# Designing a nanobody against a Rothia Tat pathway signal sequence domain protein

Target, the Rothia protein or possibly one domain of it: MTELGTSRRRFLRAAAVGIPAAGALAVGSTLTAPAANAAQASSTPSNQNQNPEAQGAATNAQYLSEKAKNFHILLDMYKQAGDAVDATQLTQEAQRIRGAADESNSPFPSRPVSWAGVQLERDRMQLAAKINYAAMRAEELADERTRAGGGVPQGRDAVRQAAQRRVIYRVLSSASRDTDALVTKLENLAKGR

Starting nanobody, numbered sequentially: QVQLVESGGGLVQAGDSLRLSCAASGRTFSIEAMGWFRQAPGKERERVASILSDGSITDYADSVKGRFTISRDNAKRTLYLQMNTLKPEDTAVYYCAAFRDFSFKYWGQGTQVTVSS

Computed backbone of the complex, before any changes:
Amino acid sequence: MTELGTSRRRFLRAAAVGIPAAGALAVGSTLTAPAANAAQASSTPSNQNQNPEAQGAATNAQYLSEKAKNFHILLDMYKQAGDAVDATQLTQEAQRIRGAADESNSPFPSRPVSWAGVQLERDRMQLAAKINYAAMRAEELADERTRAGGGVPQGRDAVRQAAQRRVIYRVLSSASRDTDALVTKLENLAKGR
Amino acid sequence: QVQLVESGGGLVQAGDSLRLSCAASGRTFSIEAMGWFRQAPGKERERVASILSDGSITDYADSVKGRFTISRDNAKRTLYLQMNTLKPEDTAVYYCAAFRDFSFKYWGQGTQVTVSS
Repeated sequence: MTELGTSRRRFLRAAAVGIPAAGALAVGSTLTAPAANAAQASSTPSNQNQNPEAQGAATNAQYLSEKAKNFHILLDMYKQAGDAVDATQLTQEAQRIRGAADESNSPFPSRPVSWAGVQLERDRMQLAAKINYAAMRAEELADERTRAGGGVPQGRDAVRQAAQRRVIYRVLSSASRDTDALVTKLENLAKGR
Repeated sequence: QVQLVESGGGLVQAGDSLRLSCAASGRTFSIEAMGWFRQAPGKERERVASILSDGSITDYADSVKGRFTISRDNAKRTLYLQMNTLKPEDTAVYYCAAFRDFSFKYWGQGTQVTVSS
């Protein structure tokens, strides 16, 4: 957490000053669930091997595609749990979301060298902020349930918890769509589009 | 970096409406979410409402749902809180805050809202 705080300040200064090659995107690979070893994202030997921007974009696209798969798993687990869960389950959910958020704070493996590439790093930073917001909300909800005794909520508490979980899910779903869109943009940049 | 300045607070009667404004300046393009928080005397600060920067998702504390509306005007870089049907328990200092880099990092100095019975 402290290291990430320091890295965040470094990336913030870079983003605040405009278009430096700083910052990157990571998406939740900390879901401790065994990743299904689905077919590896295909290798991307590209016809742009001599173009450093296209090579970097291909590397970043492959990296982010793996994180997108993990994020979809996180979403499925969150939805399958249902709304009437106890503090232990909420804490585990918050930890998974925080893990995705922490990973999303990492810069892309390959630094951009063009305006188009810098814009995609800005997109990554905005995506990371959205996931970090969801993590904060999930942590607050877990803490609230714990202070209320930790058990499965009843009555008005159950209605309230369901509503808050839906907000968190909507933010996570929005982040998942943004992640998928960013992969497509990186793939396009890798192809010279 | 980001500066936030609230306005629109004041003394009103129960049942009245108020509209709070929060002017944002500085490097605001990377702010993902904004929110209104309040702190009554002797109580912890609480989130009243929040909105994602693209406007797509709003959320409210149960105590204000249906009475308060958060909104934003990107052209003016301004966040609003429309507060209808005010109650004495809404009396608090209201703060505008912006979420960046893993937390609500930027805060205004607050504006007082007092609701008399």

All structures and binding effects here are computed predictions, not measurements.

## Variant 1

Problem: What happens when the binder changes F to K at position 29 (CDR1) and F to Y at position 99 (CDR3)?

Solution: The variant is predicted to bind more weakly than its parent, the starting design. Binder F29 lay against target R122, with a backbone hydrogen bond to Q126, and binder F99 touched target A129, N132, Y133 and M136. The variant has no reliable pose, and neither edit can be blamed alone.

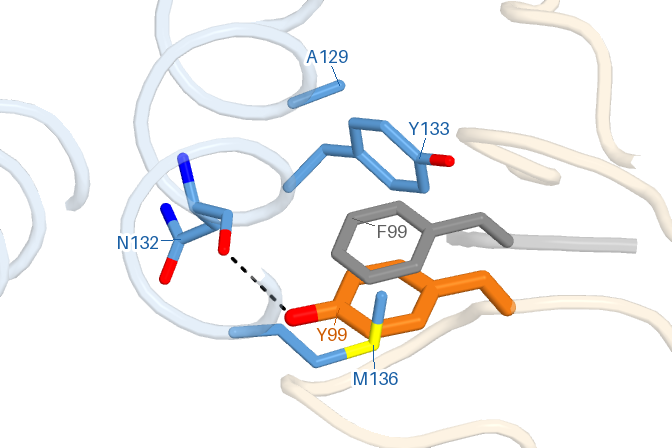
F to Y at position 99 near target N132, Y133 and M136, with the old side chain gray, the new one orange and target residues blue. The close-ups each come from a single predicted structure, whose polar contacts are dashed; a bond that most other predictions lack is treated as absent in the text.

## Variant 2

Problem: What does L to Y at position 52 (CDR2) do?

Solution: This edit is expected to reduce affinity. Binder L52 rested on target Y133, and with tyrosine the model finds no convincing arrangement. The larger, rigid ring may not fit there.

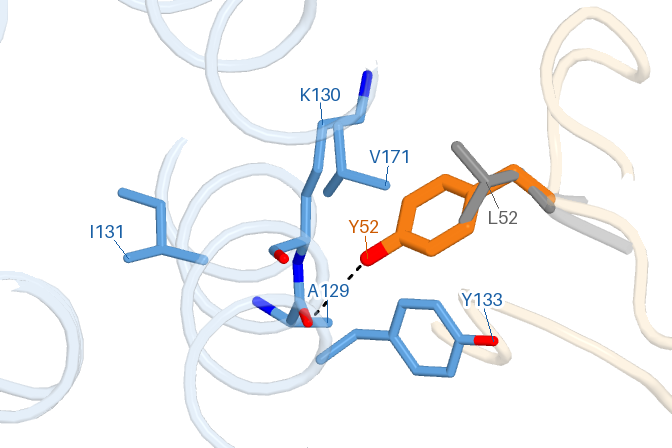
L to Y at position 52, near target K130, Y133 and V171.

## Variant 3

Problem: How does S to T at position 50 (CDR2) fare?

Solution: It is predicted to stabilize the complex, and the variant becomes the parent. Threonine keeps serine's hydrogen bond to target Y133 as the binder shifts. Its added methyl may help hold the hydroxyl in place.

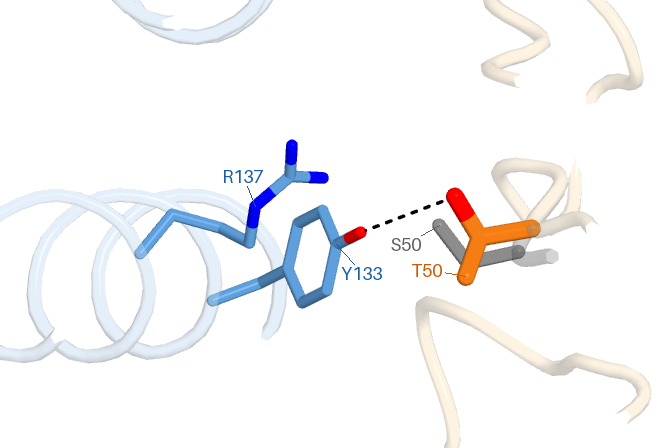
S to T at position 50, with target Y133 and R137.

## Variant 4

Problem: What follows from I to L at position 57 (CDR2)?

Solution: A weaker binder is expected. Binder I57 covered target R170 and V171, but leucine, in a shifted pose, reaches only R170. Both side chains are equally large, so isoleucine's branching probably suits this surface better.

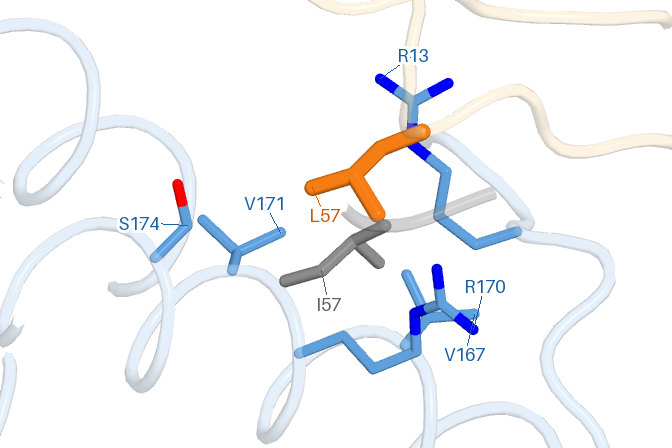
I to L at position 57, near target R170 and V171.

## Variant 5

Problem: What is the effect of D to F at position 59 (CDR2)?

Solution: The variant is predicted to bind far more weakly. Binder D59 formed a salt bridge with target R137 and touched V167. Phenylalanine adds bulk and cannot pair with that charge, and no dependable pose emerges.

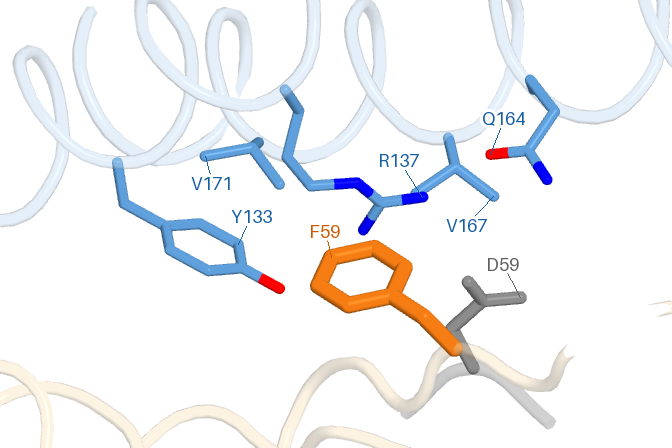
D to F at position 59, near target R137 and V167.

## Variant 6

Problem: What about D to S at position 59?

Solution: By the model, this variant is much less likely to bind. Serine also cannot form the salt bridge to target R137, and the pose is again uncertain. Since a small polar residue and a large nonpolar one both fare badly, the negative charge is probably what matters.

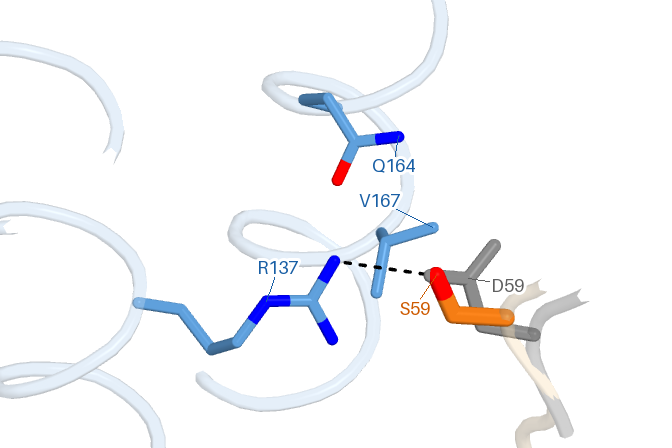
D to S at position 59, with target R137, Q164 and V167.

## Variant 7

Problem: What happens with D to N at position 101 and S to K at position 103, both in CDR3?

Solution: The pair is expected to enhance affinity greatly, and both edits carry forward. Binder D101 only grazed target N132, and N101 has no lasting contact. Binder S103 had none, and K103 just brushes target M136.

As the pose moves, binder L52 gains target K130, binder F102 gains target A101, and binder D54 nears the like-charged target D178. Binder F29 leaves target M125, and binder E32 leaves target A129 and K130. The edited residues' own contacts do not explain the gain. A more positive loop may settle differently, but neither edit is tested alone.

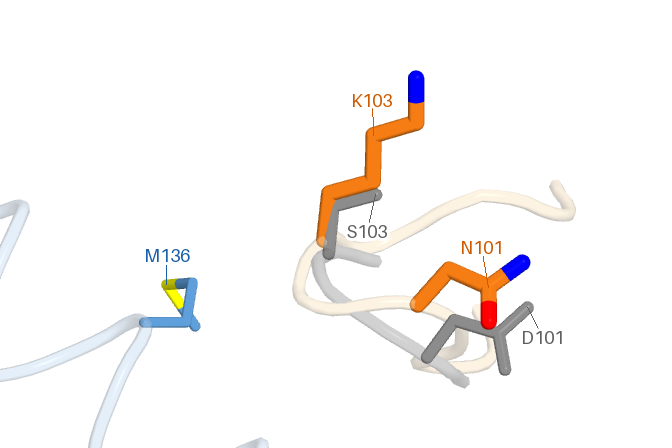
D to N at position 101 and S to K at position 103, with target M136.

## Variant 8

Problem: How does F to L at position 102 (CDR3) compare with the parent?

Solution: It is predicted to destabilize the complex considerably. Binder F102 spanned target R98, A101, N132 and A135, whereas leucine keeps only R98 and N132. The flat ring apparently reaches alanines that the smaller side chain misses.

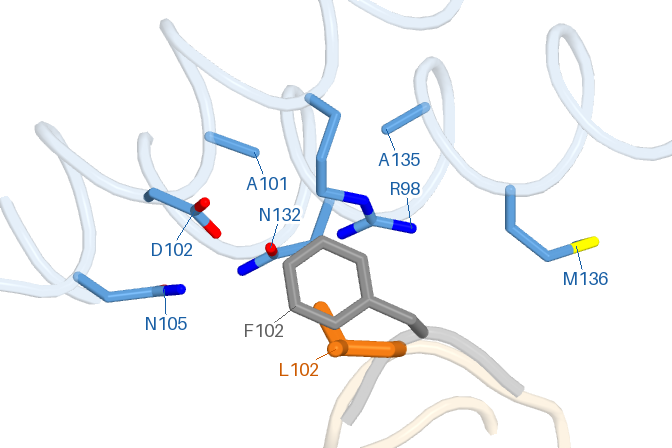
F to L at position 102, near target R98, A101, N132 and A135.

## Variant 9

Problem: What comes of D to W at position 54 (CDR2)?

Solution: Expected affinity falls sharply. Binder D54 formed a salt bridge with target K130, while tryptophan merely lies against it. In the altered pose, binder L52 loses target K130 and V171, binder F102 trades target R98 for N105, and binder E32 regains target A129. The salt bridge seems worth any repulsion from target D178, though tryptophan's bulk may also hurt.

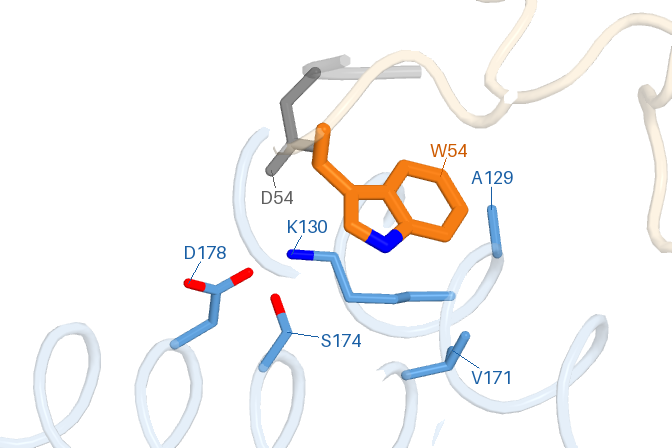
D to W at position 54, near target K130 and D178.

## Variant 10

Problem: What do F to W at position 99 and K to V at position 103 do together?

Solution: The model predicts a much weaker binder. Binder F99 sat against target N132, Y133 and M136, with binder K103 at the edge of M136. The variant cannot be placed with confidence. The larger ring may crowd the site, or the lost charge may matter.

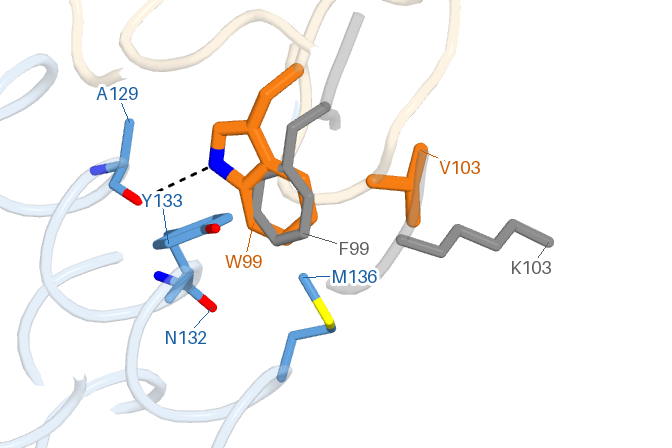
F to W at position 99 and K to V at position 103, near target N132, Y133 and M136.

## Variant 11

Problem: What results from S to L at position 56 (CDR2) with F to L at position 102?

Solution: Binding is predicted to be far weaker. Binder S56 skimmed target K130 and S174; after a shift, the backbone of L56 hydrogen-bonds to target R170. Binder L102 retains only target N132. That edit is already costly alone, so the effect of L56 remains unclear.

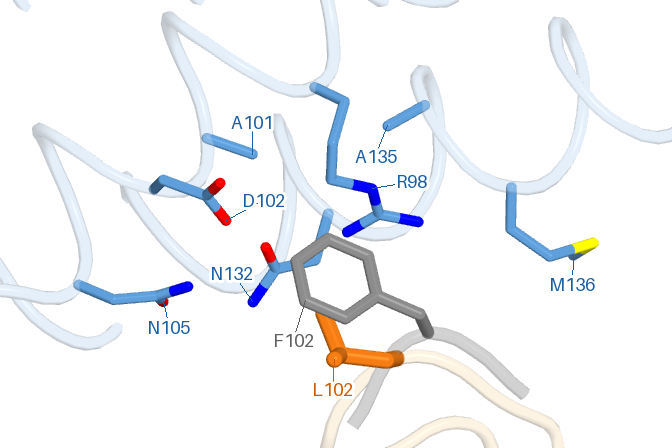
F to L at position 102 in the double variant, near target R98, A101, N132 and A135.

## Variant 12

Problem: Where does F to Y at position 102 lead?

Solution: Predicted affinity is about unchanged, and the parent stays. Tyrosine preserves the ring's packing and adds hydrogen bonds to target D102 (including its backbone), N105 and N132, while binder A33 loses target Y133. The new bonds may only repay the cost of taking polar groups out of water.

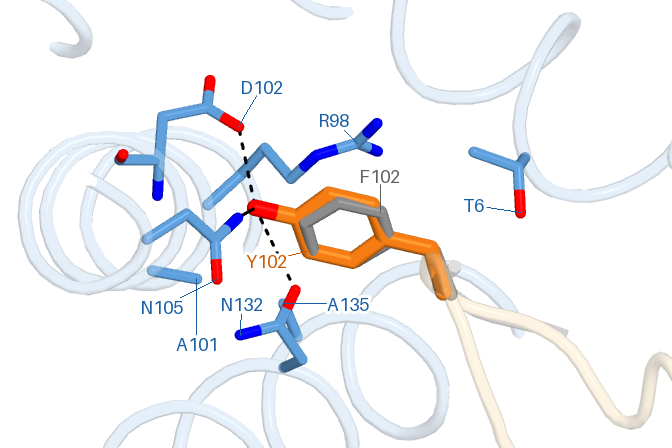
F to Y at position 102, near target D102, N105 and N132.

## Variant 13

Problem: What does S to R at position 56 do?

Solution: The variant is less likely to bind, by the model. Arginine swaps serine's light touch on target K130 and S174 for a marginal one on R170. The pose changes, and binder F102 loses target A101 and A135. A positive side chain may sit poorly among these basic target residues.

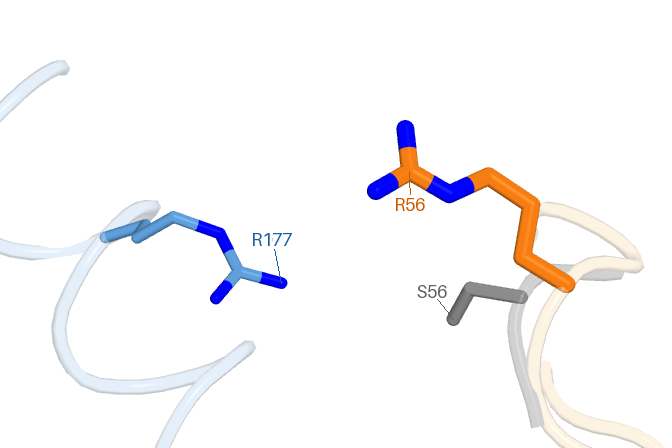
S to R at position 56, with the old binder laid onto the new pose and target R177 drawn.

## Variant 14

Problem: How does F to W at position 102 fare?

Solution: It is expected to reduce affinity severely. Tryptophan touches target R98, A101, N132 and A135, just as phenylalanine does, so the contacts do not explain the loss. Given the leucine and tyrosine results, the site may prefer a single six-membered ring.

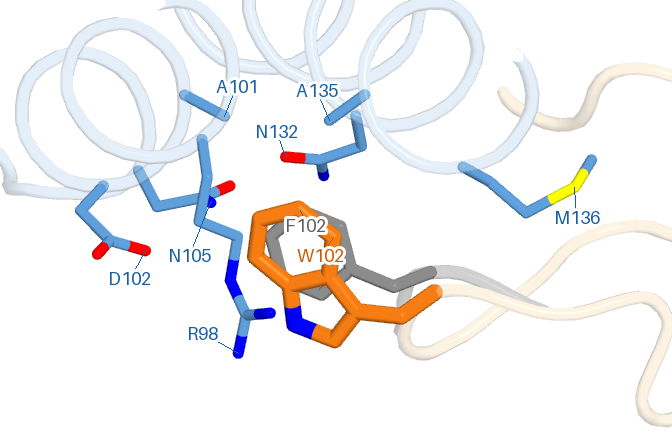
F to W at position 102, near target R98, A101, N132 and A135.

## Variant 15

Problem: What is the effect of F to S at position 29?

Solution: The variant is predicted to bind more tightly, and the edit is kept. Binder F29 no longer had a stable target contact, and serine has none either. The pose adjusts so that binder E32 meets target A129 and hydrogen-bonds to N132. The benefit is probably indirect, through a repositioned CDR1.

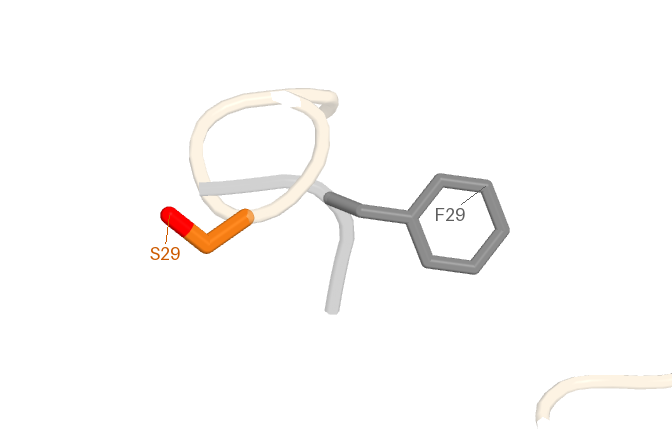
F to S at position 29, with no target residue close enough to draw.

## What the predictions favor

Variant 15 is the best overall, combining S29, T50, N101 and K103. It has a confidently modelled interface and is predicted to bind far more tightly than the start.

Final nanobody: QVQLVESGGGLVQAGDSLRLSCAASGRTSSIEAMGWFRQAPGKERERVATILSDGSITDYADSVKGRFTISRDNAKRTLYLQMNTLKPEDTAVYYCAAFRNFKFKYWGQGTQVTVSS

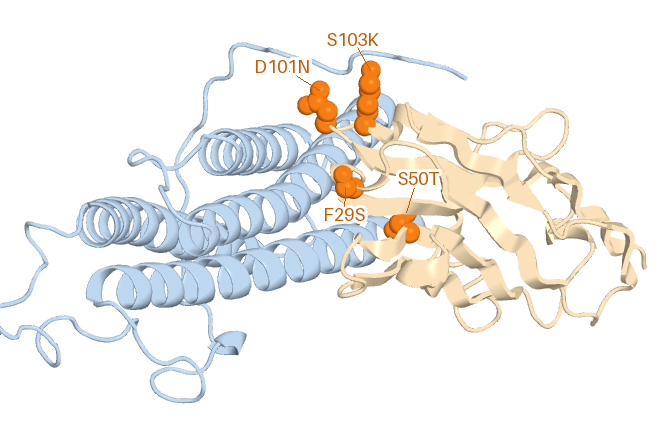
The final complex, with the target pale blue, the binder pale orange and side chains that differ from the start as orange spheres.

On this helical surface, the predictions favor acidic residues at binder positions 54 and 59, paired with target K130 and R137. Binder R47 also pairs with target E140, though it is never edited.

Around target Y133 and M136, the favored binder has T50 for a hydrogen bond and L52, F99 and F104 for packing. Position 57 prefers isoleucine against target R170 and V171, and position 102 prefers phenylalanine or tyrosine across target R98, A101, N132 and A135. At the margins, the model favors serine at binder position 29 and the combination of N101 and K103.

The predictions argue against removing either salt-bridging aspartate, and against tyrosine at 52, leucine at 57, arginine at 56, and leucine or tryptophan at 102. Larger rings at 99 are suspect, but appear only alongside other edits.